Client: What is the target?

Consultant: A bacterial toxin of the RelE/ParE family, from a type II toxin-antitoxin system.

Client: Here is its sequence: MNERTIKIVLSDDAKNFIKIQPLKAQQKIVYNIKKVEGGVMDKELFKKLDDTDIWELRTLFNGICYRLLSFWDNDEGALVIVTHGIIKKTQKTPSKEIAKAEAIRTEYFNDKKEQIWQK

And the starting minibinder: SELGEEERAKKIAEEILATKDADKRFDLLEEVLDKLFEEGDPRAVIDALYSMAQALEKKLEEEEEDESDRIFLRFLEELIEEFKEIFKAEEEQQ

Co-folded model of the target and the binder:
């Protein structure tokens, strides 16, 4: 059941994004994060963006579409790194935001290789 | 009954605990929480979660311990702590 649960780690940017939202929105976003950590894998909640390595944690609250962009670190088991958050105002996630998340992902794995080398 | 939200939360927790299907448990919990998010004070959500956790904790003490029940109790406890941190951060901005 939960021996191989997903772990979600929020970057500082993602934490700051959540903190500036209304309290009820913060609660809904956090609840959805905890659901994904518990293994709930509904595509309306957690979905891979087509032709990318980026995944979205999706929250709809009070008519506002919140998105946390993220990627998997499969080297560490079921670890998900959240790069930042956005409010989605269009049908598609802006390519600029996807590129930002991909750059952070590249930097993350480069830094990880450097740490392994020094250990 | 005319008893308040504590009795209602106990009844909901008992229904959730009677269902061993994890997906159905989360569906039931989400139905209750969505209603509280829309209608209630965001602080009242913590009280409802506390009431559910207490009912589950009592069940685990009185009945044969169940792995799915222990996992769900841990989920409720972690969620309560996250919600407390949200309110603590807001109070510091006041």
């Amino acid at each position: 059941m939960n021996e191989r649960t997903i772990k979600i780690v929020l970057s500082d940017d993602a934490k700051n994004f959540i903190k500036i939202q209304p309290l009820k929105a913060q609660q809904k976003i956090v609840y959805n994060i905890k659901k994904v950590e518990g293994g709930v894998m509904d595509k309306e909640l957690f979905k891979k963006l087509d032709d990318t390595d980026i995944w979205e944690l999706r929250t709809l609250f009070n008519g506002i579409c919140y998105r946390l962009l993220s990627f998997w670190d499969n080297d560490e088991g079921a670890l998900v790194i959240v790069t930042h958050g956005i409010i989605k105002k269009t049908q598609k996630t802006p390519s600029k935001e996807i590129a930002k998340a991909e750059a952070i992902r590249t930097e993350y794995f480069n830094d990880k290789k450097e740490q392994i080398w020094q250990k | 009954s005319e008893l308040g939200e504590e009795e209602r939360a106990k009844k909901i927790a008992e229904e959730i605990l009677a269902t061993k299907d994890a997906d159905k448990r989360f569906d039931l919990l989400e139905e209750v929480l969505d209603k509280l998010f829309e209608e209630g004070d965001p602080r009242a959500v913590i009280d409802a979660l506390y009431s559910m956790a207490q009912a589950l904790e009592k069940k685990l003490e009185e009945e044969e311990e169940d792995e799915s029940d222990r996992i769900f109790l841990r989920f409720l406890e972690e969620l309560i702590e996250e919600f407390k941190e949200i309110f603590k951060a807001e109070e510091e901005q006041q």

Where do they meet?

Consultant: Mainly along a target helix, from Leu23 to Lys35, where lysines flank the greasy side chains of Val30 and Tyr31. The binder's second and fourth helices lie against it. All structures and binding effects here are computed, not measured in a laboratory. Mutations are always in the binder, and each variant is built on and compared with the best design so far, the incumbent.

Client: Would F83Y/E90D count as affinity-maturing?

Consultant: Yes, predicted affinity rises, and it becomes the incumbent. In the fourth helix, Tyr83 keeps phenylalanine's packing on the target's Gln27 and Val30, and its hydroxyl adds a hydrogen bond to the Gln27 backbone. Asp90 touches target Leu23 as glutamate did, while binder Phe37 loses a backbone hydrogen bond to Lys24. The hydroxyl is a plausible cause, though not isolated.

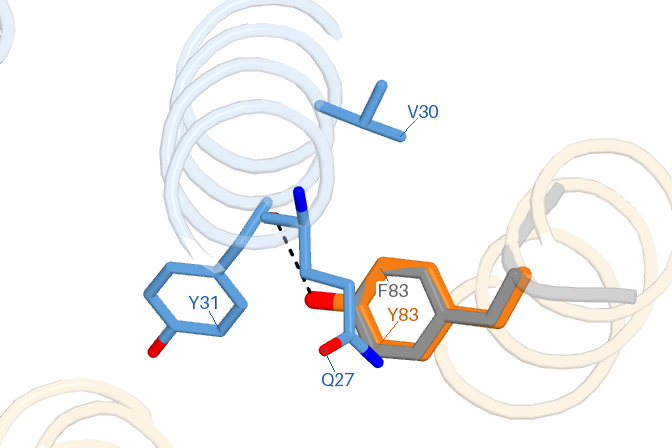
F83Y beside target Gln27, Val30 and Tyr31, with the old side chain gray, the new one orange and target residues blue. Throughout, dashed lines are the polar contacts of just the one model drawn; the text follows the consensus of the predictions, so the two can differ.

Client: Is the F75Y/I86V variant a stronger binder?

Consultant: No, it is predicted to be far weaker, with no reliable placement on the target. Phe75 packed against the target's Tyr31 and Lys34, and Ile86 against Leu23, Gln26 and Val30. Either an added hydroxyl or a missing methyl could spoil that fit.

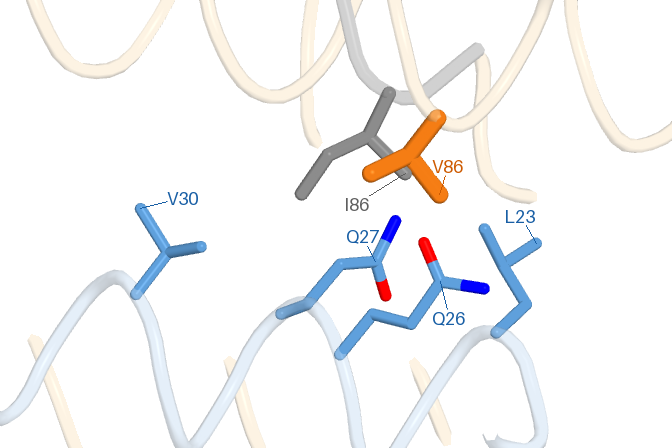
I86V with target Leu23, Gln26, Gln27 and Val30.

Client: Does F37W/F75E leave binding unchanged?

Consultant: No, predicted binding drops steeply, and the docking is uncertain. Phe37, in the second helix, only grazed target Lys24 and Gln27. Tryptophan may be too bulky there, or glutamate may poorly replace the Phe75 ring against target Tyr31.

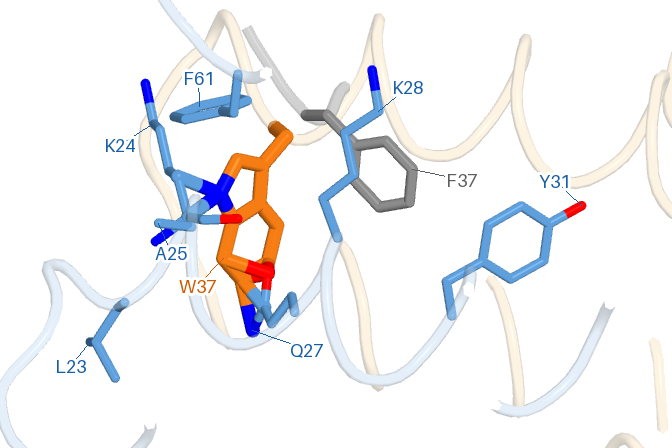
F37W near target Lys24, Gln27, Lys28 and Tyr31.

Client: Classify K20S/F37I/D90M as affinity-enhancing, affinity-reducing or neutral.

Consultant: Affinity-enhancing in the prediction, so all three mutations carry forward. Ile37 settles against the target's Lys24 and Gln27, and neighbouring Glu38 gains a backbone hydrogen bond to Lys24. Met90 offers target Leu23 a greasier partner than aspartate. Loop position 20 makes no lasting contact either way. Better nonpolar packing may explain the gain, but the credit cannot be divided.

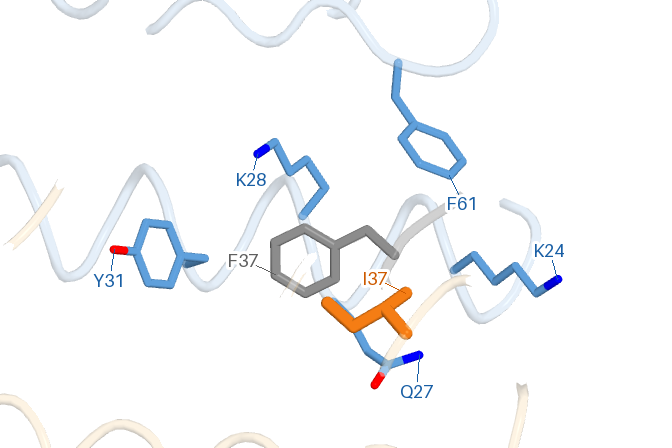
F37I among target Lys24, Gln27, Lys28 and Phe61.

Client: Is D23A/D27E/E82Y a gain or a loss, in your view?

Consultant: Seemingly a large loss in predicted binding. Tyr82 still touches target Val30 but gives up glutamate's packing and salt bridge with Lys34. Binder position 23 still just brushes Val40, and position 27 loses its faint contact with Lys35. The missing charge pair is the likeliest suspect.

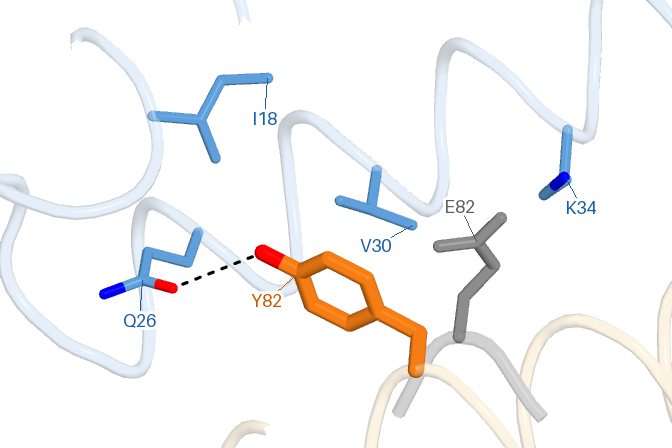
E82Y with target Gln26, Val30 and Lys34.

Client: True or false: F26E weakens the binder.

Consultant: True, it is predicted to be weaker. Glu26, in the second helix, still lies against target Lys35 and Val40, but the backbone hydrogen bond to Tyr31 disappears. Elsewhere, binder residues 37 and 38 reach target Phe61 while Glu78 and Phe87 lose packing. A carboxylate presumably suits Val40 less well than a ring does.

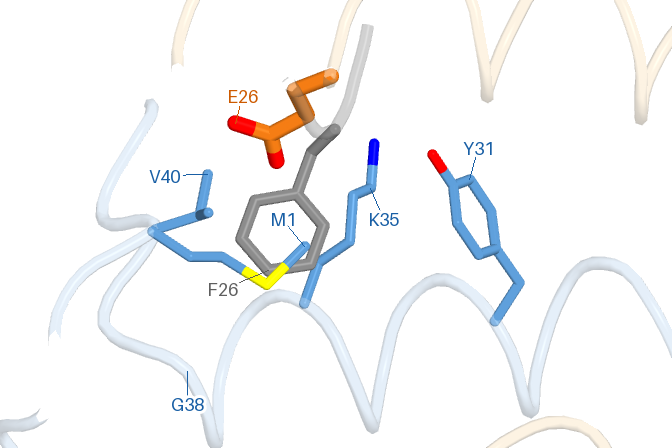
F26E near target Tyr31, Lys35 and Val40.

Client: Would Y83H mature affinity?

Consultant: No, it sharply erodes predicted affinity, leaving no trustworthy complex. Histidine is shorter and more polar than tyrosine, so it probably cannot both cover target Val30 and reach the Gln27 backbone.

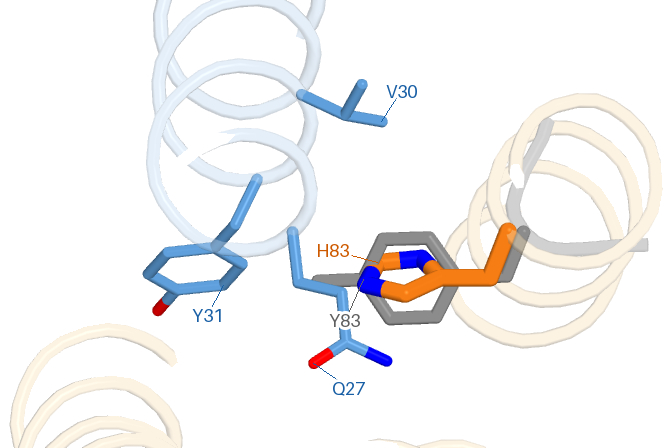
Y83H beside target Gln27, Val30 and Tyr31.

Client: Does I37W/F75Q bind more strongly?

Consultant: No, far more weakly by prediction, without a settled position. The incumbent's Ile37 packs on target Lys24 and Gln27, and its Phe75 on Tyr31 and Lys34. Tryptophan at 37 again comes with a polar residue at 75, so their effects remain entangled.

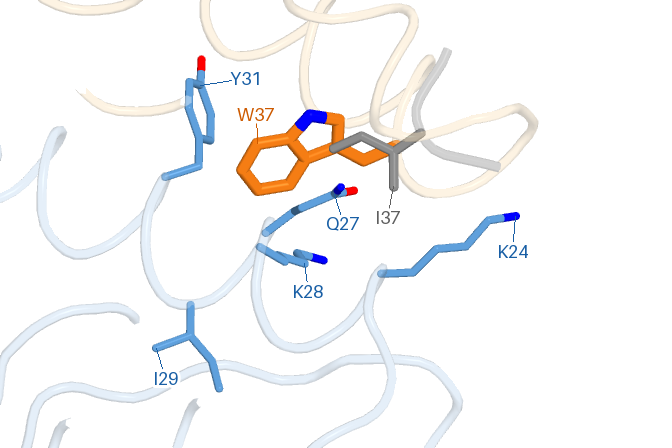
I37W near target Lys24, Gln27, Lys28 and Tyr31.

Client: Is binding unchanged with E67H/E78D/L79E?

Consultant: No, predicted binding plunges, and no dependable arrangement emerges. Leu79 covered the target's Val30 and Tyr31, an awkward place to bury a charge. Glu78 formed a salt bridge with Lys34, which the shorter aspartate may struggle to reach. Glu67 had no regular target contact. Either interface change could be responsible.

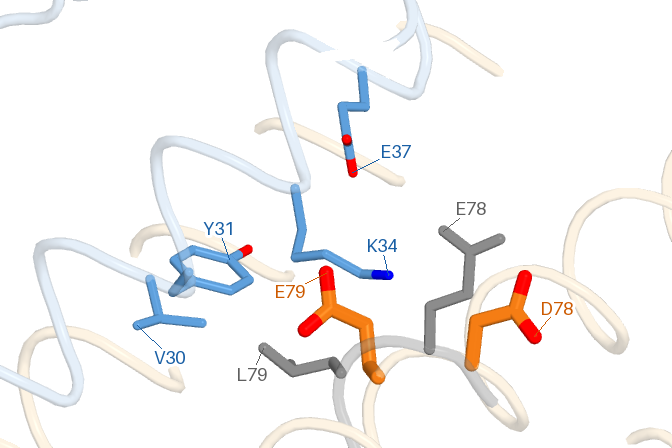
L79E/E78D with target Val30, Tyr31, Lys34 and Glu37.

Client: How would you classify F87L?

Consultant: Affinity-reducing, as modelled. Phe87, late in the fourth helix, rests on target Leu23 and Gln27, whereas leucine holds neither. Binder Pro42 and Ile86 pick up contacts with those residues, but apparently cannot replace the ring.

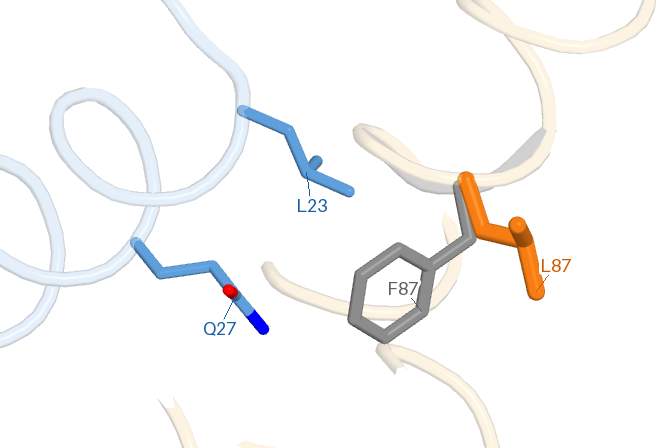
F87L beside target Leu23 and Gln27.

Client: Is Y83K a gain or a loss?

Consultant: Seemingly a heavy predicted loss, with the binding geometry left in doubt. Lysine can donate hydrogen bonds, but it lacks tyrosine's flat face for target Gln27 and Val30 and brings positive charge to a lysine-rich helix. Together with histidine, this suggests that hydrogen bonding ability alone is insufficient.

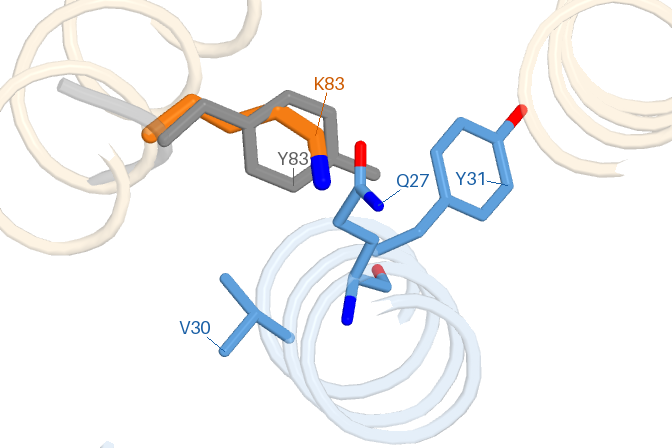
Y83K laid onto the incumbent's pose, with target Gln27, Val30 and Tyr31.

Client: True or false: M52A/F87I makes a weaker binder.

Consultant: True, predicted binding declines. Like leucine, Ile87 loses the ring's hold on target Leu23 and Gln27, which points to a need for reach. Position 52, in the third helix, stays off the target, although shrinking it could affect the binder's own packing.

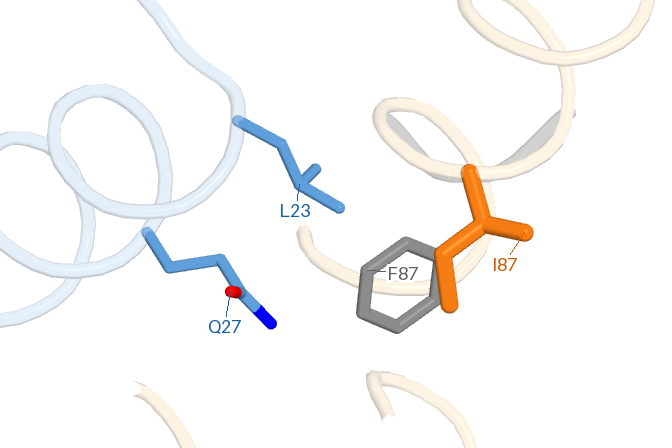
F87I beside target Leu23 and Gln27.

Client: Would D27W/E38D be an affinity-maturing change?

Consultant: No, computed affinity erodes badly. Trp27 loses aspartate's glancing contact with target Lys35, Asp38 keeps the backbone hydrogen bond to Lys24, and binder Phe87 slips off Gln27. These modest shifts do not explain so large a drop.

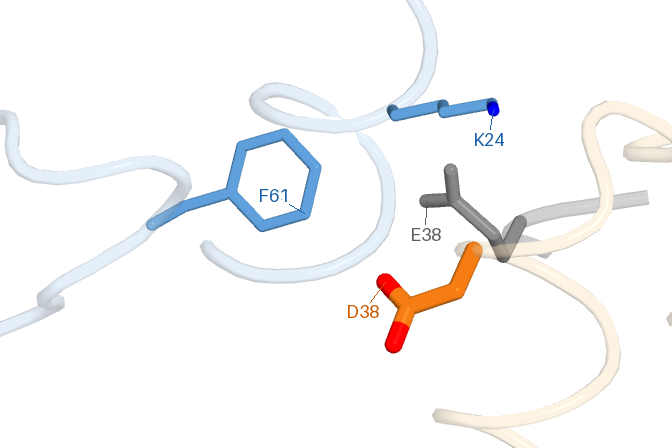
E38D with target Lys24 and Phe61.

Client: Is the L33F variant stronger?

Consultant: No, it is expected to bind much more weakly. Phe33, in the second helix, packs on target Tyr31 as leucine did. Binder Ile37 and Pro42 gain contacts, but Phe26 loses its backbone hydrogen bond to Tyr31 and Phe87 leaves Gln27. The larger ring may force the interface to shift.

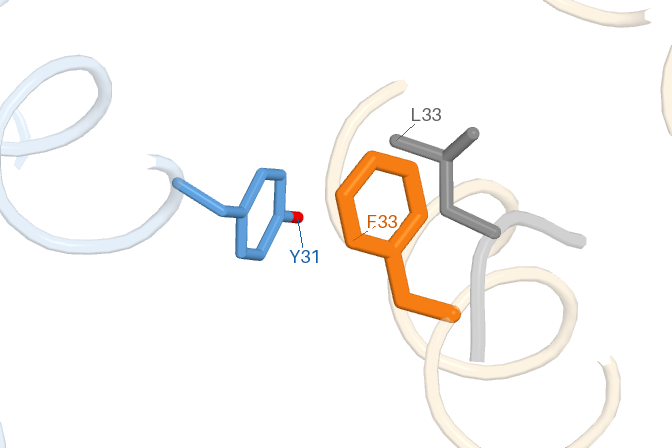
L33F against target Tyr31.

Client: Does F26P/D27E leave binding where it is?

Consultant: No, predicted binding falls a long way. Pro26 touches target Met1 instead of Tyr31, Lys35 and Val40. Glu27 drifts from Lys35, and binder Glu78 stops packing on Lys34. Proline removes the ring and may also distort the helix, though it is not tested alone.

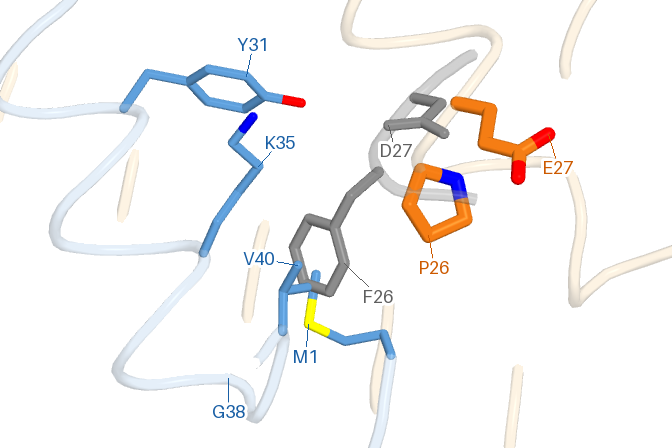
F26P/D27E near target Met1, Tyr31, Lys35 and Val40.

Client: Is G40T/F75L/E82Y enhancing, reducing or neutral?

Consultant: Strongly affinity-reducing in the model. Leu75 touches target Glu37 instead of Tyr31 and Lys34. Tyr82 packs on Val30 and Lys34 but cannot form the salt bridge, and Thr40, in a loop, loses glycine's light touch on Lys24. Binder Phe26 gains packing while Tyr83 leaves Val30. Several anchors change together, so blame is uncertain.

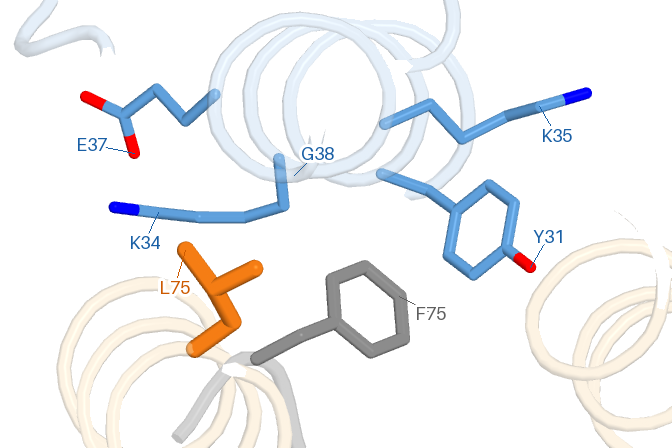
F75L among target Tyr31, Lys34, Lys35 and Glu37.

Client: In your view, is E38Q a gain or a loss?

Consultant: Seemingly a gain in predicted binding, and it becomes the incumbent. At the end of the second helix, Gln38 keeps the backbone hydrogen bond to target Lys24, packs on Phe61 and hydrogen bonds to Asn62. Binder Ile37 also reaches Phe61. A neutral amide probably sits beside that ring more comfortably than a carboxylate, and it can donate hydrogen bonds.

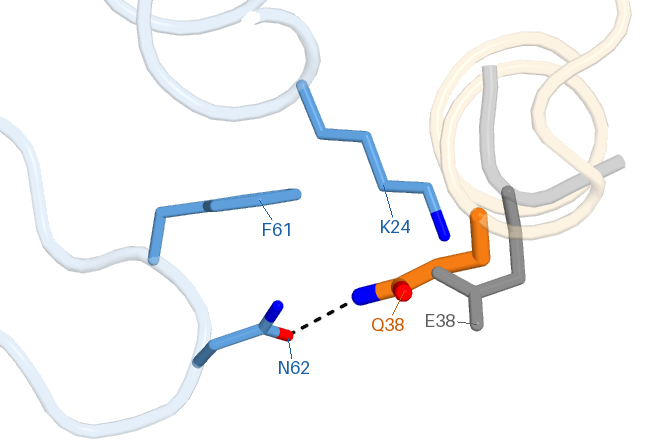
E38Q with target Lys24, Phe61 and Asn62.

Client: True or false: D21E/D23L/E61A weakens binding.

Consultant: False; predicted binding barely shifts, and the incumbent stays. The binder's Leu23 gains packing on target Val40, while its positions 21 and 61 remain out of contact. An extra touch at the rim need not bring a net benefit.

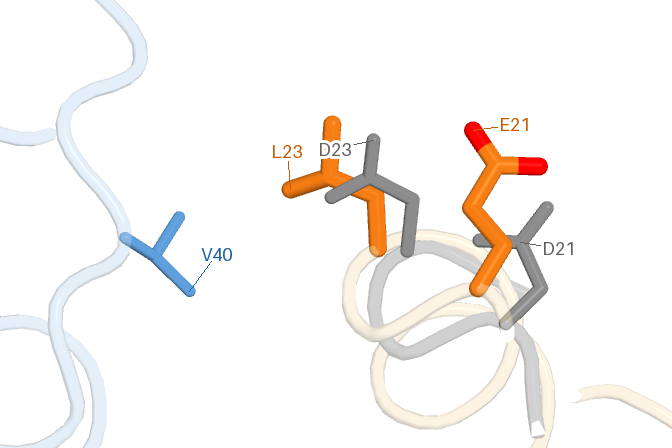
D23L/D21E with target Val40.

Client: Which design comes out best overall?

Consultant: The E38Q variant, which is K20S/F37I/E38Q/F83Y/E90M relative to the start. It is predicted to bind far better than the starting design, with a confidently modelled interface.

Its sequence is: SELGEEERAKKIAEEILATSDADKRFDLLEEVLDKLIQEGDPRAVIDALYSMAQALEKKLEEEEEDESDRIFLRFLEELIEEYKEIFKAMEEQQ

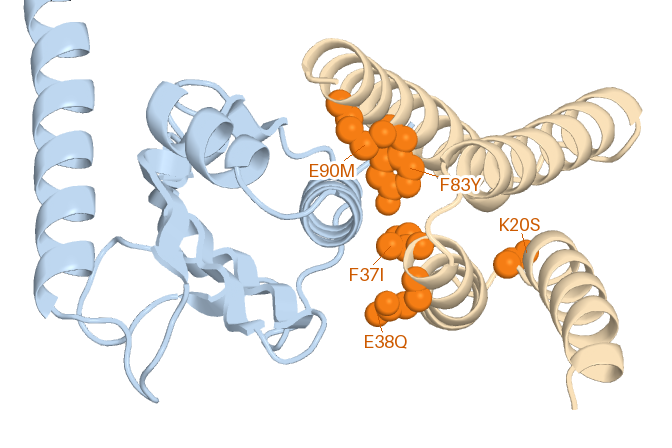
The final complex, with the target pale blue, the binder pale orange and side chains that differ from the start as orange spheres.

Client: What does this target want from a binder?

Consultant: The predictions favor a closely fitted nonpolar surface along its helix. The binder's Leu29, Leu33, Phe75 and Leu79 surround target Tyr31, while Ile86 covers Gln26 and Val30. Aromatic rings are preferred at binder position 26, against Lys35 and Val40, and at 87, against Leu23 and Gln27. Tyrosine at 83 combines packing with a hydrogen bond to the target backbone.

Around that core, the favored design meets target lysines with acids: Glu30 with Lys35, Asp34 with Lys28, and Glu78 and Glu82 with Lys34. Its Ile37 and neutral Gln38 extend the interface to target Phe61, with the glutamine also reaching Asn62, and its Met90 rests on Leu23.

The predictions argue against phenylalanine at binder position 33, glutamate at 26, histidine or lysine at 83, and smaller aliphatic residues at 87. Replacing Phe75 or Glu82, charging position 79, or placing tryptophan at 37 or proline at 26 also looks risky, although those mutations appear only in combinations.